Student: The binder covers a stretch of strands, with nearby loops and helices, on a pyridoxamine 5'-phosphate oxidase-related FMN-binding protein from Actinomycetes.

The target is: MTEGERDRQLQVLDVDECYRLLATEQIGRLGVNAEHYPLIFPVNFALDGTTIVIRTDTGTKLSAADHANVTFEVDQIDRGTRAGWSVLVRGLAEEVTAEHRAELVERTRASGVEPWAPGEHGHWMRLIPQQISGRRIVPGRLPPAFEPAAYP

The starting design, an 89-residue minibinder, is: QSEIIRILEFMENALRAAQDEDDKDQDEEKNDQQMQIYLYFYEVNKDEFTKKEKDLFVYLIKKIEEVVPLSEKAKKKVKEFLEAYEKEQ

Structure prediction before any mutation:
């Protein structure tokens, strides 16, 4: 069996590769349960060790996420090759305010999250992961929908 | 630090859930993902753990491994972690 005979493959990523990939991006998607729906918001983020620091200027989505189990997703998919990766994090999110310990506030702000939208005094969250999974789609042949039957 | 305490609480809750007959958390993939986070968190943050926190962490790793199904890959990572920890003592 040669590599030319294999379909696209989905690779399960180890945790250290998941974190390496997360470190290459600055925007992710925060999933929360709010108003009877699973809502998804784009957010700026960075890593502080294993913790995901999220910055947003929207207090409404933060209210739904504070002291709550949330999901957080980052991906990069190349449209041309239809290959790429995704990382999904499940964990506990908590807002960090000026009333928290100074060390925690300083670490959170020092994570380097830059808001892309204008605003002062944005909201900061720390997401402590409980579960992490990652998948990579490697380049291969296109699905056989437009190919002659190549299999017996 | 407070995030160390949170991780230890995640682990205590995972152990409690695994021992509860009504909460049959037999999903090997989920258990692998949780175990990988515990070990990775420790490696990144170990200089911030107190001795008591390290002792509790290692105790919980051992107890969780005894009661939850893990893949052979995850079992190997736990073994390597425990061996490395023992050498540091």
């Amino acid at each position: 069996m040669t590599e030319g005979e294999r379909d696209r493959q989905l690779q399960v990523l180890d945790v250290d590769e998941c974190y390496r990939l997360l470190a290459t991006e600055q925007i992710g998607r925060l999933g929360v349960n709010a108003e009877h729906y699973p809502l998804i918001f784009p957010v700026n983020f960075a890593l502080d060790g294993t913790t995901i620091v999220i910055r947003t200027d929207t207090g409404t989505k933060l209210s739904a996420a504070d002291h709550a189990n949330v999901t957080f997703e980052v991906d990069q998919i190349d449209r041309g090759t239809r290959a790429g990766w995704s990382v999904l994090v499940r964990g506990l999110a908590e807002e960090v305010t000026a009333e928290h310990r100074a060390e925690l506030v300083e670490r959170t702000r020092a994570s380097g999250v830059e808001p892309w939208a204008p605003g002062e005094h944005g909201h900061w969250m720390r997401l402590i992961p409980q579960q992490i999974s990652g998948r990579r789609i490697v380049p291969g042949r296109l699905p056989p929908a437009f190919e002659p039957a190549a299999y017996p | 630090q407070s995030e160390i305490i949170r991780i230890l609480e995640f682990m205590e809750n995972a152990l409690r859930a695994a021992q509860d007959e009504d909460d049959k958390d037999q999903d090997e993939e989920k258990n692998d993902q949780q175990m990988q986070i515990y070990l990775y968190f420790y490696e990144v943050n170990k200089d911030e753990f107190t001795k008591k926190e390290k002792d509790l962490f290692v105790y919980l790793i051992k107890k969780i491994e005894e009661v939850v199904p893990l893949s052979e890959k995850a079992k190997k990572k736990v073994k390597e972690f425990l061996e490395a920890y023992e050498k540091e003592q």

How do they meet?

Tutor: The binder's first helix lies against target L92 and I128. Its second runs along target P129 to S133 and touches V15, Y19 and T50, while its fourth reaches D14. Every structure and binding effect here, however plausible, is computed rather than measured.

Student: We'll compare each mutant with the parent, the best design so far. Binder F41 rests on target T50, and binder K73 forms a salt bridge with D14. Does binding rise after F41M/K73A?

Tutor: No, it is predicted to fall sharply. M41 touches T50 and P129, but A73 loses the bridge, and the binder's E3 and I7 slip off I128. Either swap could be responsible.

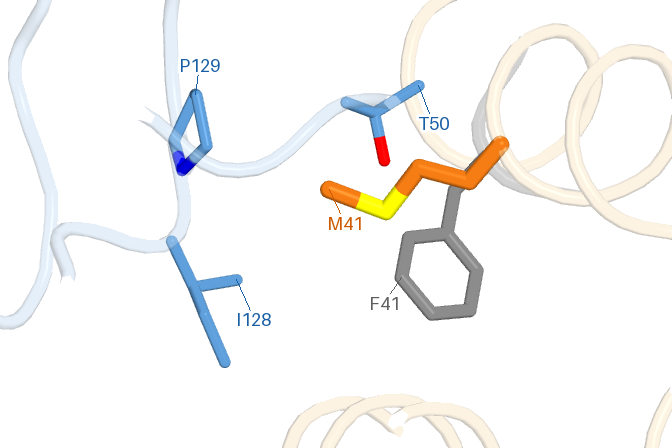
F41M beside target T50, I128 and P129, with the old side chain gray, the new one orange and target residues blue. Only one of the repeated predictions is pictured each time, with dashes for its possible hydrogen bonds; some don't hold up in repeat predictions, and the text doesn't count them.

Student: Binder R6 lies on L92 and I128 and pairs with E94, while F41 touches T50. R6Y/F41K: keep or toss?

Tutor: Toss; predicted binding is far worse. The mutant has no reliable placement on the target, so there are no new contacts to explain why.

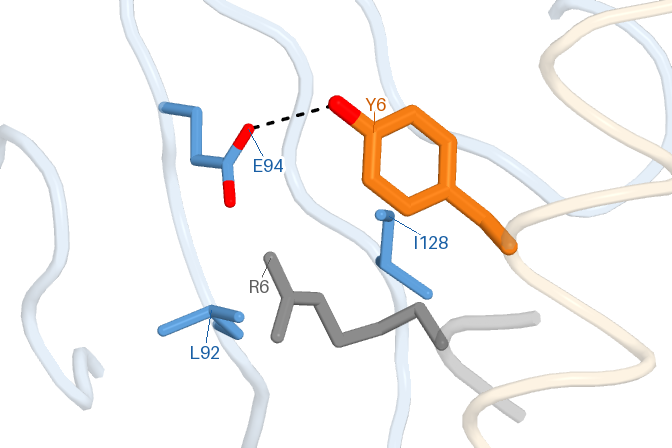
R6Y with target L92, E94 and I128.

Student: Binder F10 covers L92, I128 and Q130, and binder E29 pairs with R135. With F10N/E29W, would the binder hold on more firmly?

Tutor: No, far less firmly in the prediction, and its position is uncertain. Removing both a hydrophobic contact and a charge pair is plausibly costly, though their shares are unknown.

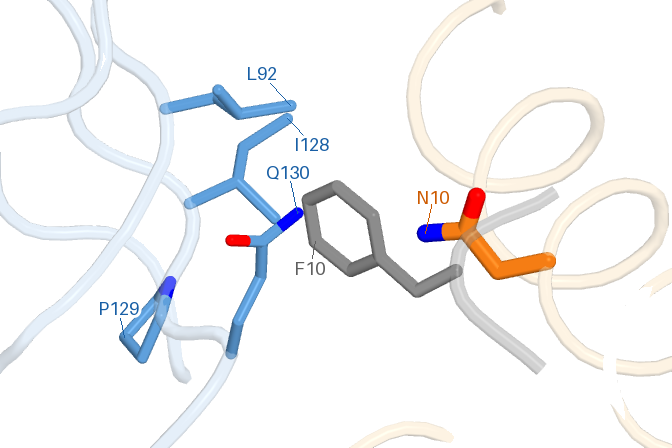
F10N with target L92, I128, P129 and Q130.

Student: Binder E3 hydrogen-bonds to T51, touches I128 and pairs with R126; binder N45 grazes T50. If E3R/N45Q were made, would binding suffer?

Tutor: Yes, it is expected to suffer badly, again without a trustworthy pose. Arginine might be repelled by target R126, but N45Q could contribute too.

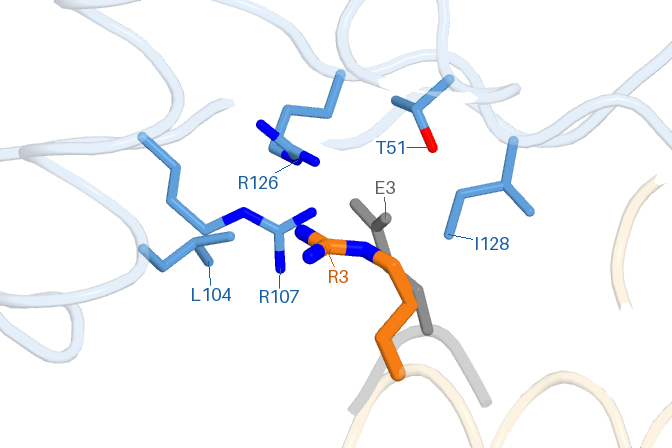
E3R, laid onto the parent's pose, with target T51, L104, R107, R126 and I128.

Student: Binder Y38 has no lasting target contact, and F41 sits on T50. Does binding rise after Y38F/F41Q?

Tutor: Yes, predicted binding rises, and this becomes the parent. Q41 still touches T50 and adds a hydrogen bond to the backbone of P129. Binder N45 bonds to T50, while I7 loosens from I128. An amide can satisfy a backbone group as a phenyl ring cannot, which may explain the gain. F38 makes no lasting contact, but it could still contribute from within the binder.

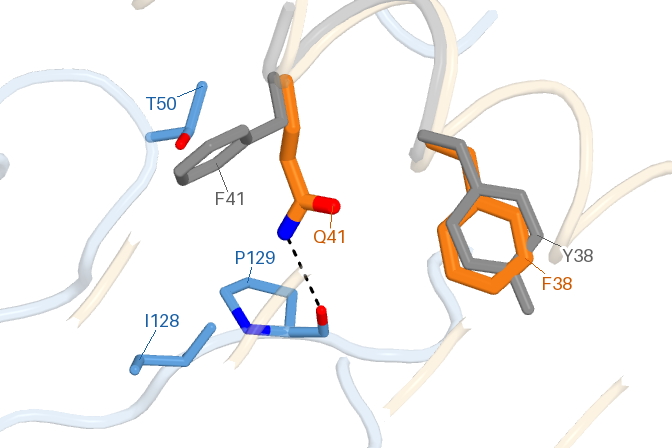
F41Q and Y38F with target T50, I128 and P129.

Student: Binder I37 nestles against Y19, P129, Q130 and I132. I37T: keep or toss?

Tutor: Keep; modelled binding improves, so the parent now carries Y38F/F41Q and I37T. T37 touches Q130 and Q131 and hydrogen-bonds to the backbone of I132. Binder F10 also reaches P129, and Q36 bonds to V15's backbone. This single swap suggests that the site, despite its hydrophobic side chains, suits a residue with a polar group.

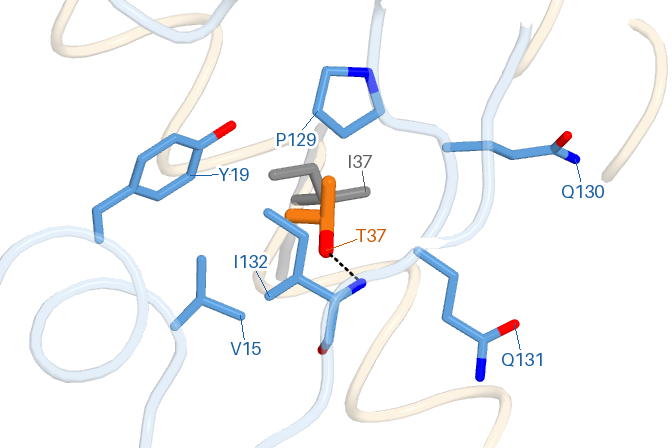
I37T with target V15, Y19, P129, Q130, Q131 and I132.

Student: Binder E3 engages T51, R126 and I128, and Q34 leans on Q131. Would E3D/Q34S give a firmer hold?

Tutor: No, the predicted hold is about the same, so the parent stays. D3 keeps the T51 hydrogen bond and the R126 bridge, though it lies near the like charge of target D48. S34 only brushes Q130 and Q131. A shorter acid seems able to do glutamate's job.

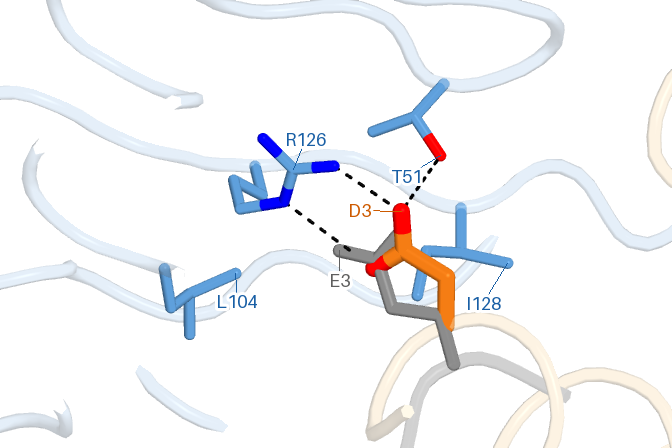
E3D with target T51, L104, R126 and I128.

Student: If Q34S alone replaced the glutamine lying on Q131, would binding suffer?

Tutor: No, it is computed to hold steady. Serine hardly reaches the target, while binder E3 and T37 settle against T51 and I132, respectively. Q34's contact looks dispensable.

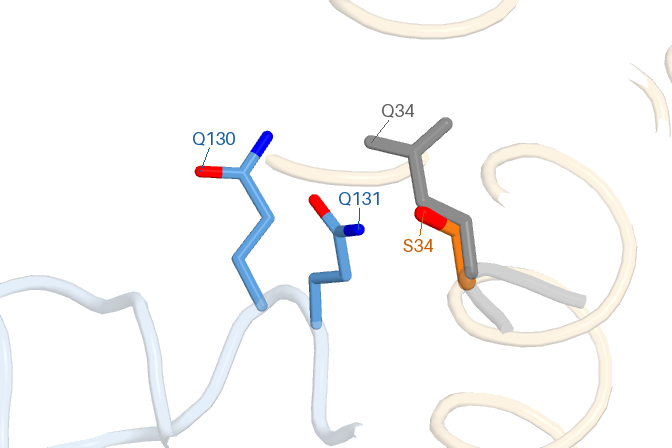
Q34S with target Q130 and Q131.

Student: Binder E65, in the third helix, has no steady partner on the target. Does binding rise after E65A?

Tutor: No, it stays flat in the prediction. Alanine makes no contact either, so this charge probably matters little to the interface.

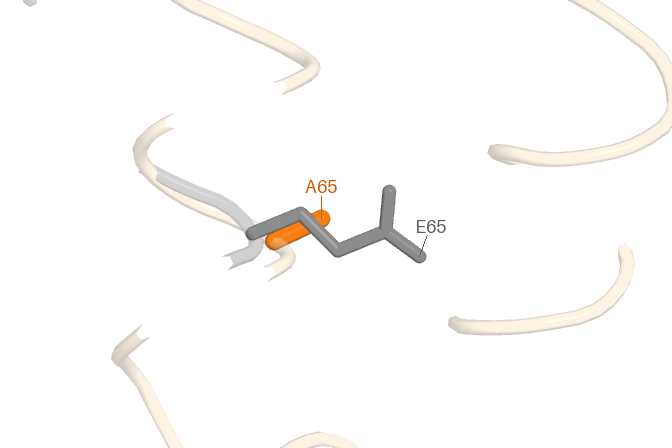
E65A, with no target residue near enough to draw.

Student: Binder A84, in the fourth helix, is also clear of the target. A84E: keep or toss?

Tutor: Either, as predicted binding is unaffected; the parent stays. The added acid finds no target partner, presumably because it is too distant.

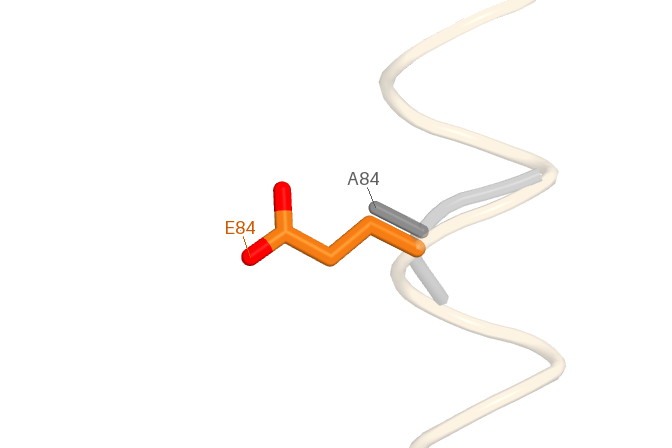
A84E, with no target residue close enough to show.

Student: Binder T37 touches Q130 and Q131 and bonds to I132's backbone. Would T37Q make the binder hold more firmly?

Tutor: No, about as firmly, by prediction. Q37 hydrogen-bonds to Y19 and lies against Y19 and I132. Binder Q34 gains a bond to Q130's backbone, while the bond from binder Q33 to Q131 and the bridge from K77 to D14 disappear. These changes may cancel out. Position 37 apparently accepts polar side chains with different partners, and threonine remains in the parent.

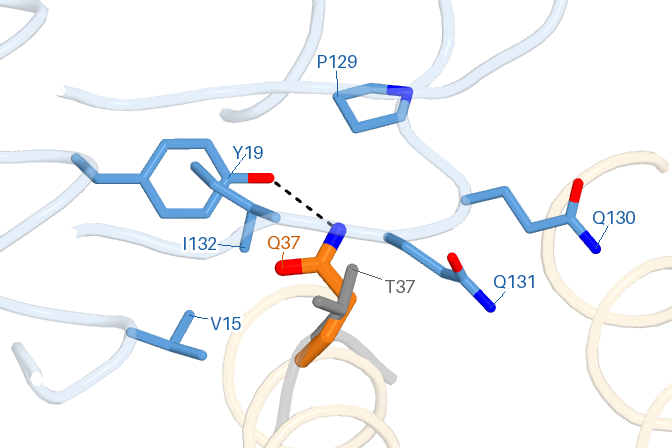
T37Q with target V15, Y19, P129, Q130, Q131 and I132.

Student: Binder D27 sits in a loop with no regular target contact. If D27E were made, would binding suffer?

Tutor: No, it is expected to hold steady. E27 keeps the charge and still has no partner, which probably explains the tie.

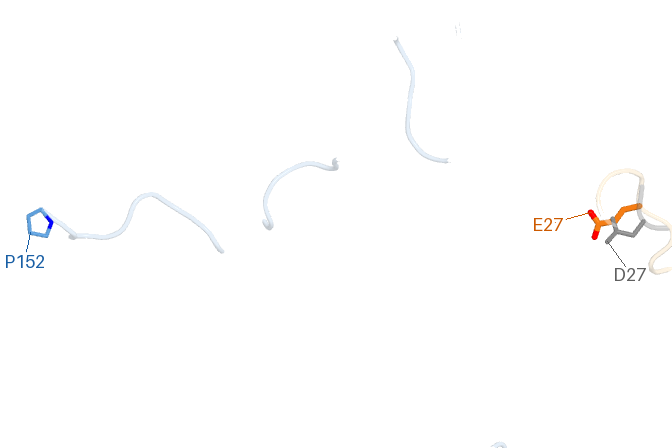
D27E with target P152.

Student: In the parent, R6 rests on L92 and I128, while Q41 touches T50 and bonds to P129's backbone. Does binding rise after R6N/Q41Y?

Tutor: No, computed binding falls. N6 keeps both contacts, but Y41 only touches T50, without the backbone bond. Binder F10 also comes away from L92, I128 and P129. The bulky ring may disturb the fit, although this pair alone cannot establish that.

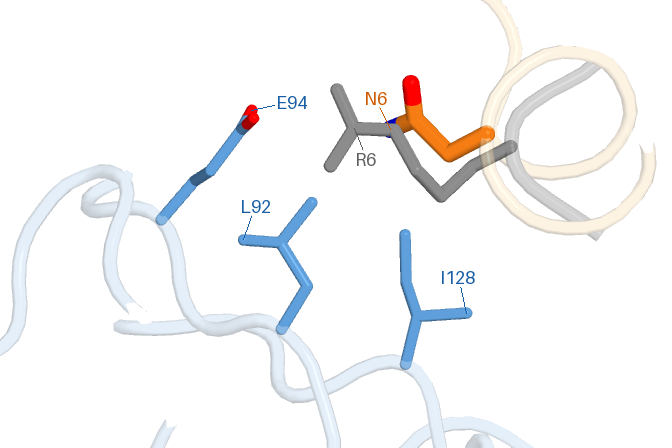
R6N with target L92, E94 and I128.

Student: Binder F10 spans L92, I128, P129 and Q130, and Q34 touches Q131. F10M/Q34S: keep or toss?

Tutor: Either; predicted binding barely moves, so we retain the parent. M10 reaches the same four residues, and S34 skims Q130 and Q131. Since Q34S alone is neutral, the patch under position 10 seems to need hydrophobic bulk, with no particular need for a ring.

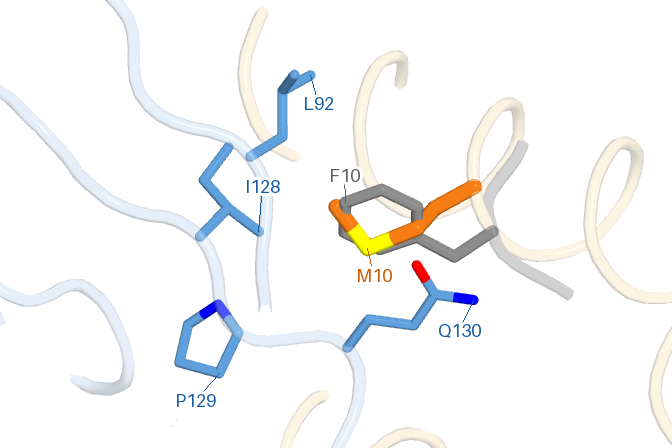
F10M with target L92, I128, P129 and Q130.

Student: Binder I7 now only grazes I128. With I7A, would the hold be firmer?

Tutor: No, it is predicted to be weaker. A7 has no lasting target contact, but so small a loss hardly explains the result. Isoleucine may help support the binder's first helix.

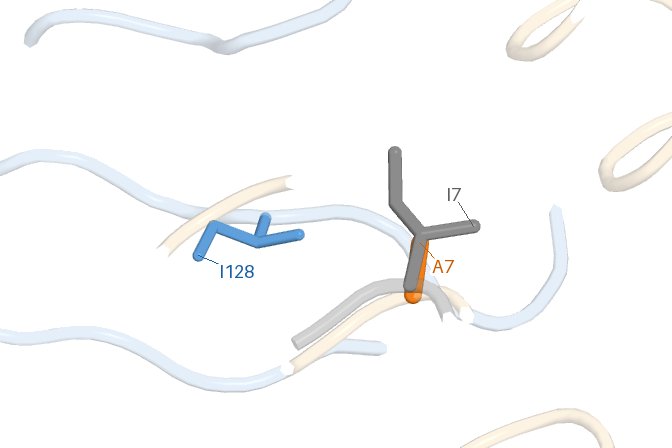
I7A with target I128.

Student: Binder E3 bonds to T51, pairs with R126 and touches I128; binder Q36 lies on V15 and bonds to its backbone. If E3Y/Q36N were made, would binding suffer?

Tutor: Yes, modelled binding suffers. Y3 retains only the I128 contact, and the shorter N36 scarcely reaches V15. Polar links vanish at two separate sites, and either loss could matter.

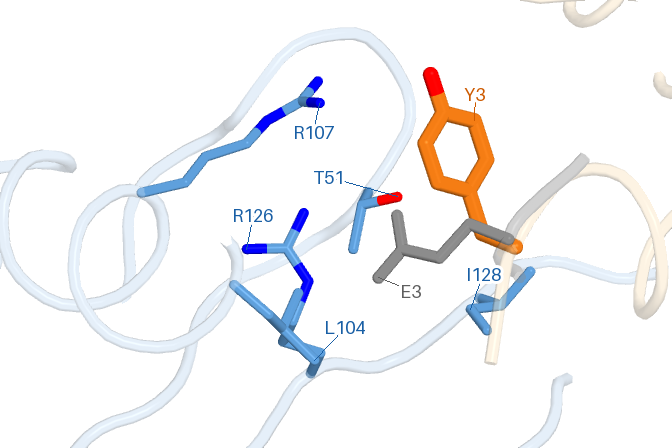
E3Y with target T51, L104, R107, R126 and I128.

Student: Back to binder Q34, against Q131. Does binding rise after Q34W?

Tutor: No, the prediction stays flat. W34 lies on Q131 and hydrogen-bonds to it, yet brings no advantage. With serine and tryptophan both tolerated, this position seems to have spare room and little influence.

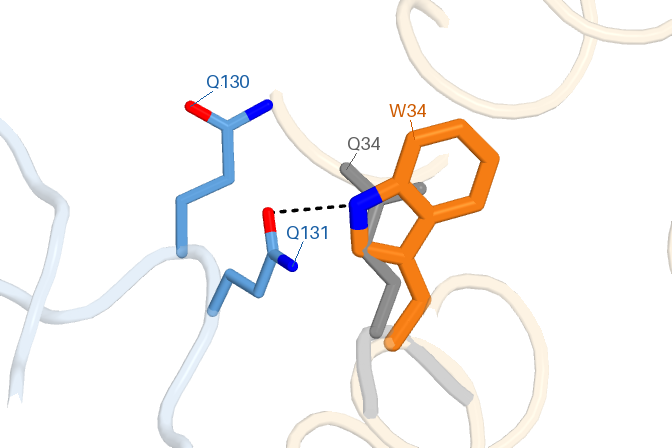
Q34W with target Q130 and Q131.

Student: Binder R6 lies across L92 and I128. R6N by itself: keep or toss?

Tutor: Either; binding is predicted to be about the same, and the parent stands. N6 touches only I128, so arginine's reach seems unnecessary. That points to Q41Y as the likelier cause of the drop with R6N/Q41Y.

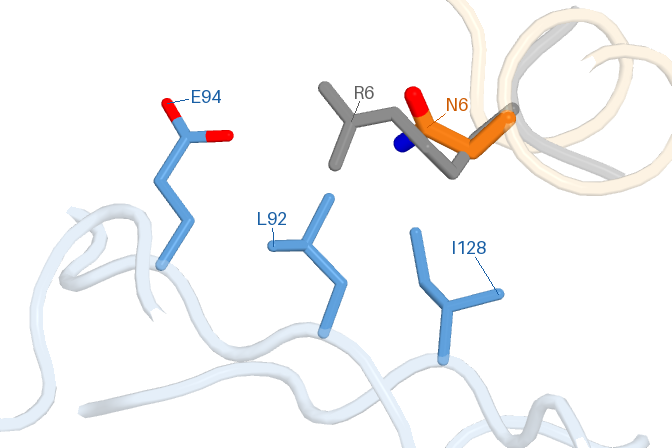
R6N alone with target L92, E94 and I128.

Student: Which design is best overall?

Tutor: The one carrying I37T/Y38F/F41Q, which is predicted to bind better than the start and has a confidently modelled interface.

Its sequence is: QSEIIRILEFMENALRAAQDEDDKDQDEEKNDQQMQTFLYQYEVNKDEFTKKEKDLFVYLIKKIEEVVPLSEKAKKKVKEFLEAYEKEQ

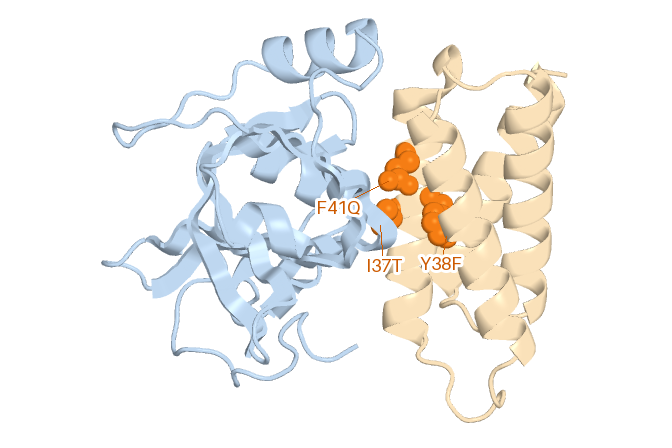
The whole final complex, with the target pale blue, the binder pale orange and side chains that differ from the start as orange spheres.

Student: So what does this target want from a binder?

Tutor: The predictions favor polar side chains on the second helix, facing the target's P129 to I132 strand. At binder position 37, threonine or glutamine can supply a hydrogen bond. At 41, glutamine reaches P129's backbone, though its gain comes together with Y38F. Around them, the best design keeps Q33 on Q131, Q36 on V15, Y40 against V15, D16, Y19 and T50, and V44 and N45 at T50.

On the first helix, they favor an acid at 3 for T51 and R126, isoleucine over alanine at 7, and phenylalanine or methionine at 10 over L92 and I128. Salt bridges ring the site, from binder E29 to R135, E48 to R107, and K73 and K77 to D14, though none is tested alone. Binder positions 6, 27, 34, 65 and 84 each tolerate a swap with no predicted gain.

Avoid I7A and probably Q41Y. Be wary of losing the acid at 3 or the hydrophobic bulk at 10, of shortening Q36, and of methionine or lysine at 41. Each of those comes with weaker predicted binding, but only in company with another swap.